# Editing a helical minibinder against a bacterial gluconate 2-dehydrogenase subunit 3 family protein

Target sequence: MITIDDVRAQLAWVADTLIPSDKDLGMPSATEAGIVTELIPRALRARDDLSETFLNTLAELPADAPADPLGAIRGLGQPAFDMVTRMIAGAYFLNPAVTAALGYPGQEALRDTPDYDEIAEVTARVAARGPVYIPTPR

Starting binder sequence: MSKFFAKNLLKQFDFIMNVILNDFKEENGDENYEEFSKQIRKEFRKALEKLIKKYEELYGDDD

Co-folded model of the target and the binder:
Amino acid sequence: MITIDDVRAQLAWVADTLIPSDKDLGMPSATEAGIVTELIPRALRARDDLSETFLNTLAELPADAPADPLGAIRGLGQPAFDMVTRMIAGAYFLNPAVTAALGYPGQEALRDTPDYDEIAEVTARVAARGPVYIPTPR
Amino acid sequence: MSKFFAKNLLKQFDFIMNVILNDFKEENGDENYEEFSKQIRKEFRKALEKLIKKYEELYGDDD
Repeated sequence: MITIDDVRAQLAWVADTLIPSDKDLGMPSATEAGIVTELIPRALRARDDLSETFLNTLAELPADAPADPLGAIRGLGQPAFDMVTRMIAGAYFLNPAVTAALGYPGQEALRDTPDYDEIAEVTARVAARGPVYIPTPR
Repeated sequence: MSKFFAKNLLKQFDFIMNVILNDFKEENGDENYEEFSKQIRKEFRKALEKLIKKYEELYGDDD
């Protein structure tokens, strides 16, 4: 059984190949956004039907990024390439720092619903008081 | 982001929304899910449109 830890190296270079740091867009790289440590685990839970296939596909890639990383990812074949890219895209946009960089205010804007008596209890759980944003201790 | 990734964001929109909404449901349960899913979809569309516009200003063929 392949776990995320088994393919951390592949995930890191694959994700950063697709989403490198881009200061002009104001977007972090995939790994800077926490895709390896936080976001992919969440995305695989959200689509656990794809978890085994996603991890097995990454395991086919070398641990060190090859000279042509995008070419290697495309070399997986079109269905695998499509699945890997959309999983990484889905995971990336889970990060509120990413959506904030786009001008999306995140869960706080969703929390300002007028039905405060019932929504206050649900909103407190939705906001999850703690982890609205993945901390970056680095 | 890579040009390939940026050009495929619209193609991937429904999948990305599925991930976001399933993650939201996992964290927050089913209460008011329909209302929140409408808002999340609306706000993500706005964010995606803004990203595409900014990408085109920087990289997208002189726009």

The target is a bacterial protein of the gluconate 2-dehydrogenase subunit 3 family, and its site is largely helical. The first helix of the 63-residue binder runs from target Leu18 and Phe81, across a nonpolar stretch around Ala89, Gly90, Phe93 and Leu94, to the charged Arg42 and Arg45. The second helix lies against target Leu25, Leu102 and Tyr104.

Every structure here is computed, and every statement about binding is inferred from those models, with nothing measured. Each mutant is made from the running best and compared with it.

## 1. Positions 1 and 43

With lysine in place of Met1 and aspartate in place of Glu43, predicted affinity falls. Met1 rests on target Ile19 and Leu25, whereas the lysine only grazes that area. The binder shifts, and its Ser2 loses its hydrogen bonds to the backbone of target Leu18. Asp43 still meets target Tyr104, so the loosened N-terminus is the likelier cause. Neither edit is kept.

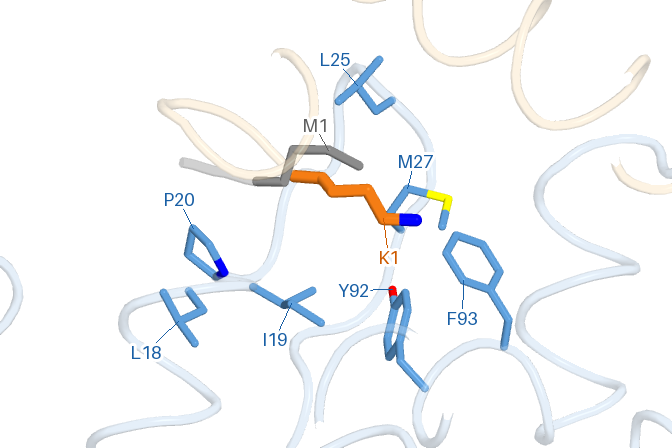
Lysine in place of Met1 near target Ile19, Pro20 and Leu25, with the old side chain gray, the new one orange and target residues blue. Here and below, any dashes link polar atoms that lie close in one sampled model; the description keeps to bonds found in a majority of the models.

## 2. Position 20

Methionine in place of Ile20 leaves predicted affinity about level. The isoleucine hardly reaches target Phe93 and Leu94, while the longer methionine settles against Phe93. Small contact gains elsewhere come with binder Ile16 leaving target Gly90, so the changes may cancel. Ile20 stays.

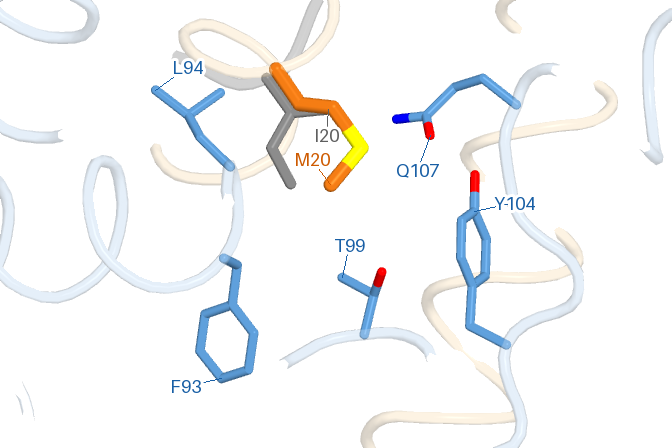
Methionine in place of Ile20, with target Phe93 and Leu94.

## 3. Position 51

Predicted affinity falls with arginine in place of Leu51. Like the leucine, it lies against target Leu25 and Leu102, and it adds hydrogen bonds to the backbone of target Leu25 and Ala101. These probably fail to repay the cost of putting a charge among nonpolar side chains. Binder Met1 and Tyr59 also lose some packing, and Leu51 is retained.

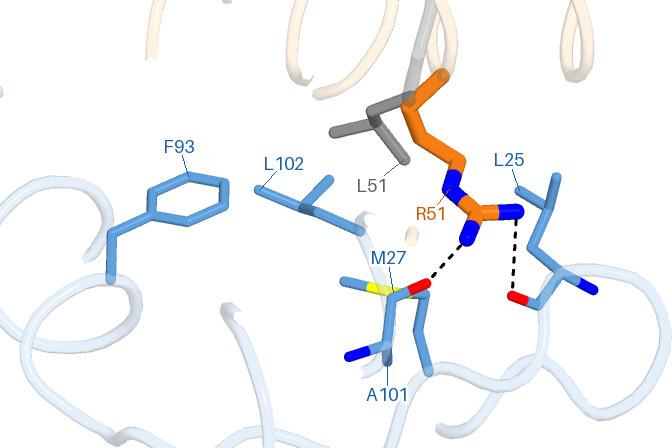
Arginine in place of Leu51, with target Leu25, Ala101 and Leu102.

## 4. Positions 23, 31 and 59

This mutant has tryptophan in place of Asp23, aspartate in place of Glu31 and leucine in place of Tyr59. Predicted affinity falls sharply, and no reliable binding mode emerges. Tryptophan cannot form the salt bridges from Asp23 to target Arg42 and Arg45, nor leucine the hydrogen bond from Tyr59 to target Asp22. Glu31 has no lasting target contact to lose. The lost charge pairing is a plausible but unisolated cause, and all three edits are dropped.

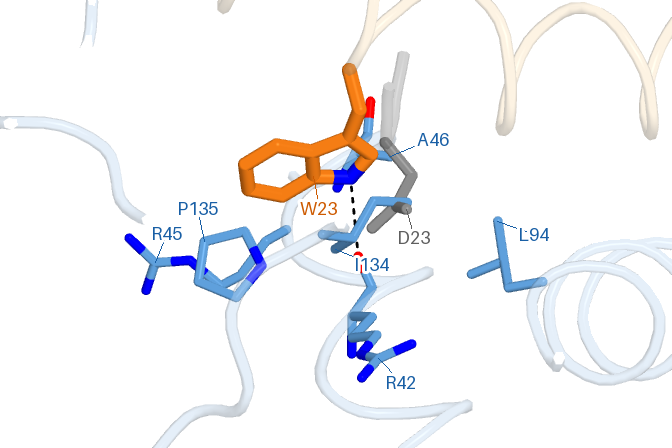
Tryptophan in place of Asp23, with target Arg42, Arg45 and Leu94.

## 5. Positions 19 and 54

Methionine in place of Val19, together with glutamate in place of Lys54, makes predicted affinity fall. The methionine keeps the valine's contacts with target Ala43, Gly90 and Leu94 and reaches Arg47 and Met87 too. Its bulk may disturb the fit, since binder Asn18 and Asn22 lose their hydrogen bonds to the target. Glu54 also gives up the lysine's bond to the backbone of target Leu25. Either edit could be responsible, and neither is kept.

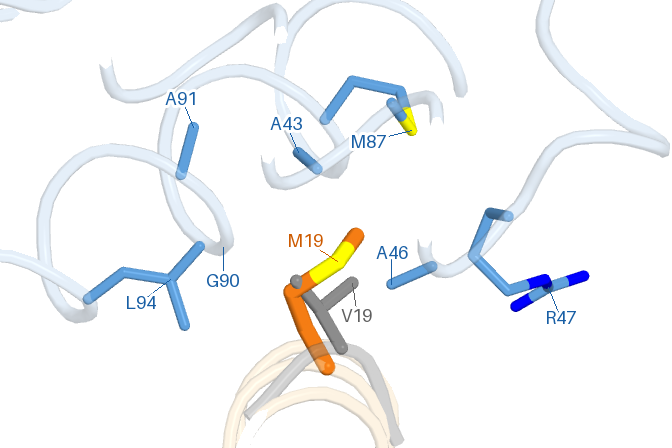
Methionine in place of Val19, with target Ala43, Arg47, Met87, Gly90 and Leu94.

## 6. Position 4

Predicted affinity barely moves with tryptophan in place of Phe4. The phenylalanine lies on target Arg74 and Phe81. The larger ring keeps Phe81 but trades Arg74 for Leu18 and Thr85, apparently an even exchange. The running best is unchanged.

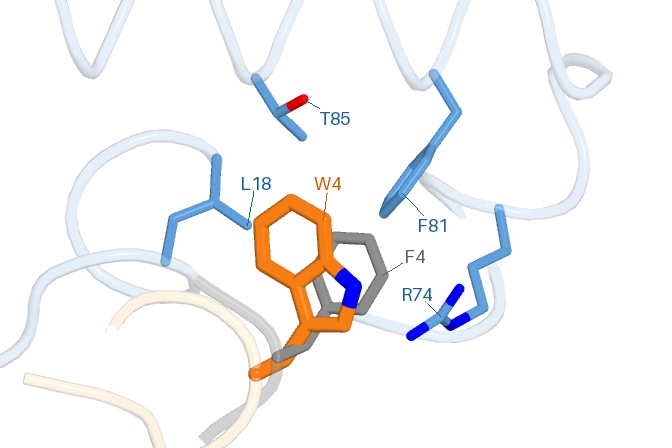
Tryptophan in place of Phe4, with target Leu18, Arg74, Phe81 and Thr85.

## 7. Positions 4 and 43

With leucine in place of Phe4 and aspartate in place of Glu43, predicted affinity holds steady. Leu4 keeps target Arg74 and Phe81 and adds Leu70, suggesting that an aromatic ring is unnecessary here. Asp43 remains on target Tyr104. The binder moves, and its Ser2 loses a hydrogen bond to target Leu18. The mutant is set aside.

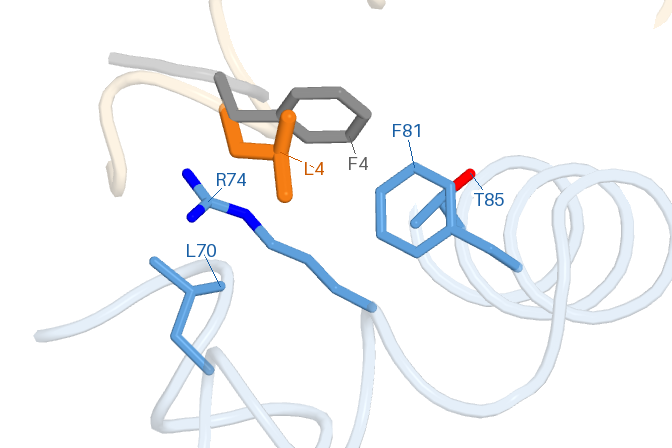
Leucine in place of Phe4, with target Leu70, Arg74 and Phe81.

## 8. Positions 9 and 16

Proline in place of Leu9 and glutamine in place of Ile16 bring a steep fall in predicted affinity, leaving the binder's placement uncertain. Both original residues touch target Phe93, and Ile16 also covers Ala89 and Gly90. Proline tends to break a helix, while glutamine brings a polar amide to a nonpolar surface. Either could explain the result, and both are discarded.

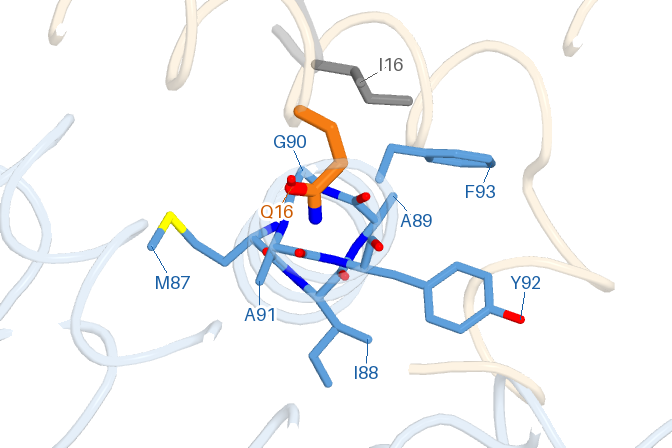
Glutamine in place of Ile16, laid onto the earlier design's pose, with target Ala89, Gly90 and Phe93.

## 9. Positions 20, 22 and 23

Given tryptophan in place of Ile20, glutamate in place of Asn22 and glutamate in place of Asp23, predicted affinity falls. The binder shifts and Trp20 rests on target Leu94. Glu22 still touches target Ala46 but cannot donate the asparagine's hydrogen bond to its backbone. Glu23 pairs with target Arg42, losing Arg45 and Leu94. The cost cannot be assigned to one edit, and none is carried forward.

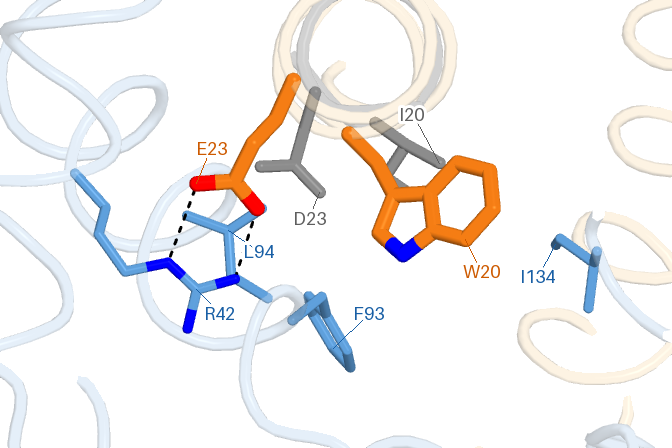
Glutamate in place of Asp23 and tryptophan in place of Ile20, with target Arg42, Phe93 and Leu94 and the old binder laid onto the new pose.

## 10. Positions 31, 43 and 51

Here the edits are asparagine in place of Glu31, arginine in place of Glu43 and alanine in place of Leu51. Predicted affinity falls a long way, with no dependable model of the complex. Alanine is probably too short to fill the leucine's space between target Leu25 and Leu102, though reversing the charge beside target Tyr104 may also matter. The starting design remains the running best.

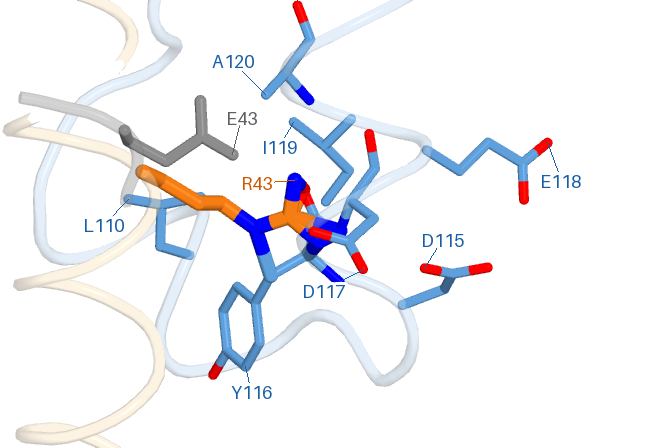
Arginine in place of Glu43, with target Leu110 and the stretch from Asp115 to Ala120.

## 11. Positions 4, 23 and 43

With valine in place of Phe4, glutamate in place of Asp23 and aspartate in place of Glu43, predicted affinity rises. Val4 keeps target Phe81 and exchanges Arg74 for Leu70. Glu23 holds the salt bridge to target Arg42 but not Arg45, and Asp43 stays on target Tyr104. As the binder shifts, its Phe5 gains target Thr85 and its Phe15 gains target Gly90.

The smaller valine may let the helix seat better, but no edit is tested alone, and the other two also occur in mutants with lower predicted affinity. All three enter the new running best.

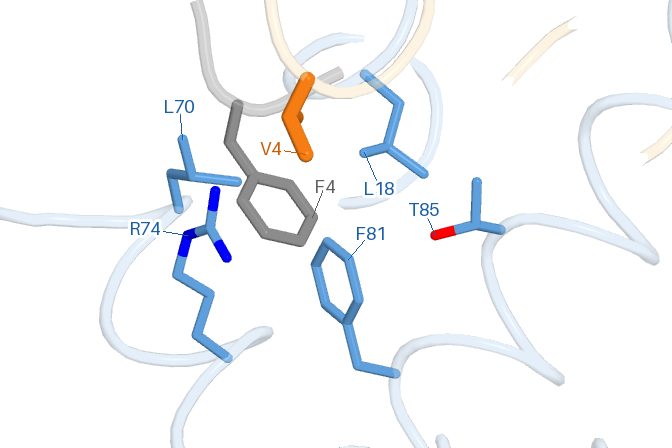
Valine in place of Phe4, with target Leu70, Arg74 and Phe81.

## 12. Positions 40 and 55

Phenylalanine in place of Ile40 and tryptophan in place of Tyr55 make little difference to predicted affinity. Ile40 only brushes target Tyr104, whereas Phe40 reaches target Ile119. Trp55 covers target Leu25 as the tyrosine does. Binder Asn22 loses its hold on target Ala46, perhaps offsetting the added packing. Neither edit is adopted.

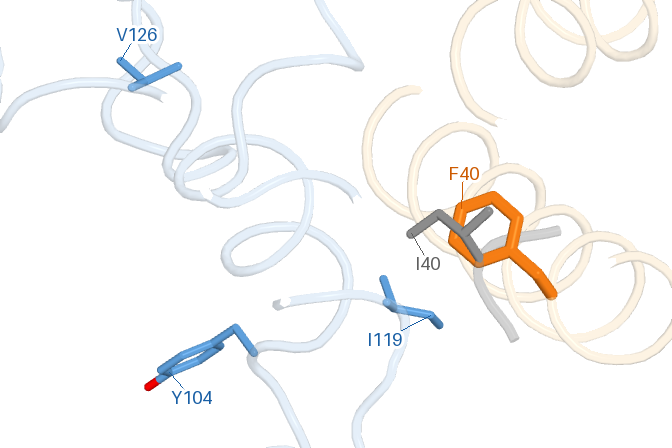
Phenylalanine in place of Ile40, with target Tyr104 and Ile119.

## 13. Positions 1 and 51

Predicted affinity falls heavily with serine in place of Met1 and serine in place of Leu51, and the complex can no longer be modelled with confidence. In the running best, both residues cover target Leu25, and Leu51 also meets Met27 and Leu102. Small polar serines would leave this patch poorly covered, a reading consistent with mutants 1, 3 and 10. Both edits are dropped.

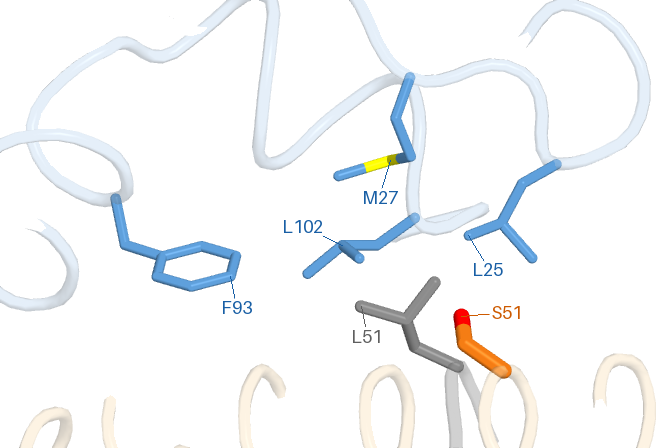
Serine in place of Leu51, laid onto the earlier design's pose, with target Leu25, Met27 and Leu102.

## 14. Position 51

With phenylalanine in place of Leu51, predicted affinity is essentially unchanged. The ring meets the same target residues, Leu25, Met27 and Leu102, while nearby contacts rearrange. Taken with the arginine, alanine and serine mutants, this suggests that the position needs nonpolar bulk more than one exact shape. Leu51 stays.

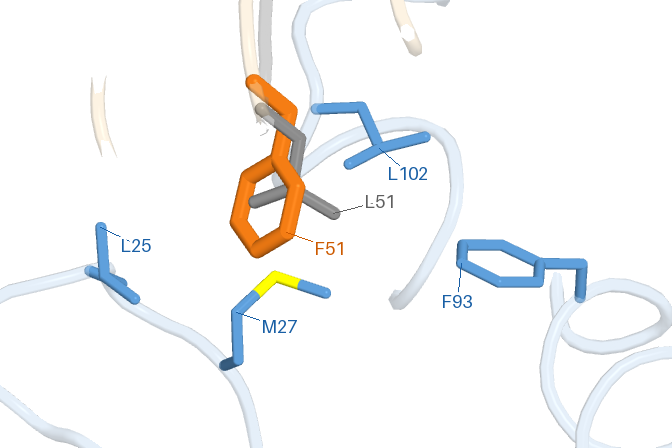
Phenylalanine in place of Leu51, with target Leu25, Met27 and Leu102.

## 15. Positions 12 and 31

Glycine in place of Gln12 and arginine in place of Glu31 cause a large fall in predicted affinity. Gln12 lies along target Arg86 and Ala89, which glycine scarcely touches. The binder shifts and its Ser2 comes off target Leu18, although its Lys11 gains a salt bridge to target Asp82. Position 31 has no stable target contact before or after, so the likelier cause is glycine, which removes packing and weakens helices. Neither edit is kept.

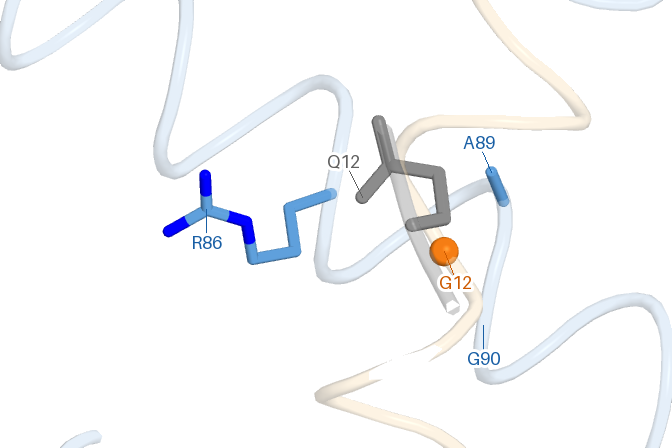
Glycine in place of Gln12, with target Arg86, Ala89 and Gly90 and the old binder laid onto the new pose.

## 16. Position 44

Predicted affinity rises with methionine in place of Phe44. Both side chains rest on target Phe93, so the contacts do not explain the gain. The binder does shift, and a flexible methionine may accommodate a better fit than a rigid ring. This mutant becomes the running best.

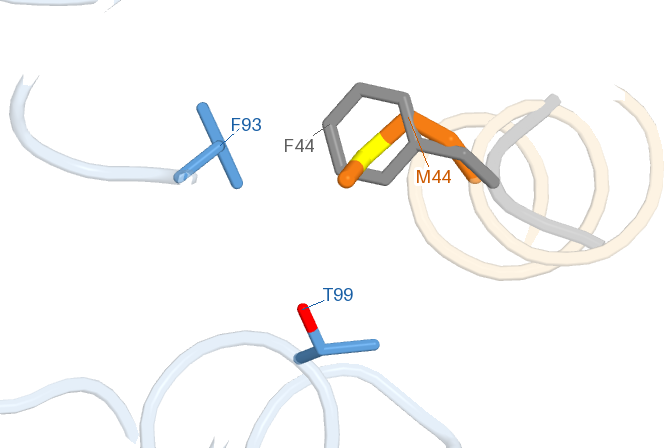
Methionine in place of Phe44, with target Phe93 and Thr99 and the old binder laid onto the new pose.

## 17. Position 59

Asparagine in place of Tyr59 leaves predicted affinity much as it was. The tyrosine touches and hydrogen-bonds to target Asp22, while the asparagine makes no lasting contact. The backbone of binder Met1 picks up a bond to that aspartate, which may compensate. Tyr59 appears dispensable, but it is retained.

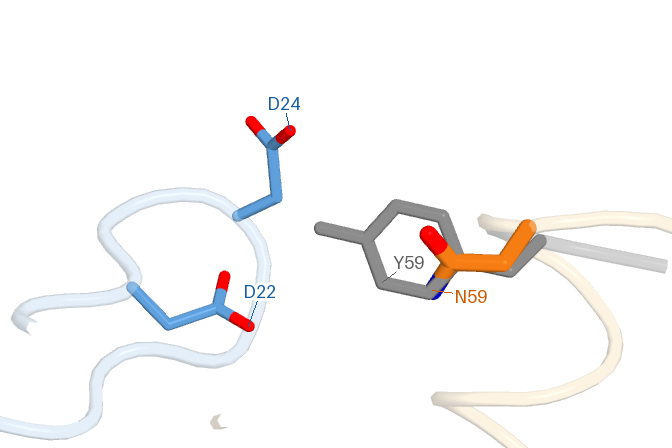
Asparagine in place of Tyr59, with target Asp22 and Asp24.

## 18. Positions 12 and 22

With methionine in place of Gln12 and phenylalanine in place of Asn22, predicted affinity rises. Met12 keeps target Arg86 and Ala89 and adds Thr85. Phe22 gives up the hydrogen bond to target Ala46 but lies across both Ala46 and Arg45. The binder shifts, bringing its Ile20 onto target Phe93 as its Met44 leaves that ring, and its Asn18 loses the bond to target Arg47. Broader nonpolar contact seems to outweigh the lost hydrogen bonds, though the two edits cannot be separated. Both are kept.

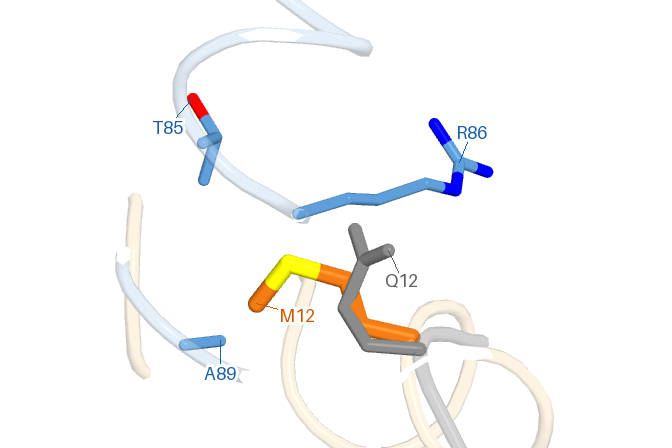
Methionine in place of Gln12, with target Thr85, Arg86 and Ala89.

## The best design

Final binder sequence: MSKVFAKNLLKMFDFIMNVILFEFKEENGDENYEEFSKQIRKDMRKALEKLIKKYEELYGDDD

Mutant 18 is the best overall, carrying Val4, Met12, Phe22, Glu23, Asp43 and Met44. Its predicted affinity is far above that of the starting design, and its interface is modelled with confidence.

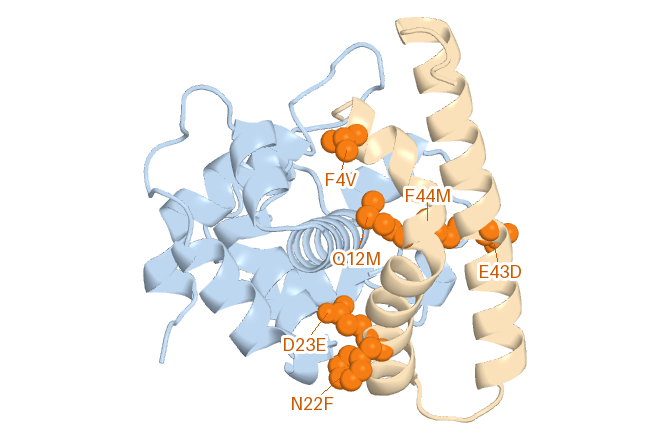
The whole final complex, with the target pale blue, the binder pale orange and side chains that differ from the start as orange spheres.

## What the target wants

The predictions favor an unbroken first helix with a nonpolar face. Binder Phe5, Leu9, Met12, Phe15, Ile16, Val19 and Ile20 together cover the target from Thr85 to Leu94. At one end, binder Ser2 hydrogen-bonds to the backbone of target Leu18, and position 4 accepts varied hydrophobic side chains against target Phe81. At the other, binder Phe22 lies on target Arg45 and Ala46, while acidic binder residues Glu23 and Glu26 pair with target Arg42 and Arg45, respectively.

On the second helix, the models favor leucine or phenylalanine at position 51, against target Met27 and Leu102, and methionine over phenylalanine at 44. Binder Lys54 bonds to the backbone of the target's Leu25 loop, which binder Tyr55 and Leu58 help cover.

The predictions argue against charge at position 51. With less certainty, because the edits come in combinations, they also disfavor small residues there, lysine or serine at 1, proline or glycine within the first helix, a polar residue at 16 and loss of the acid at 23. Extra contacts or hydrogen bonds alone do not reliably raise predicted affinity.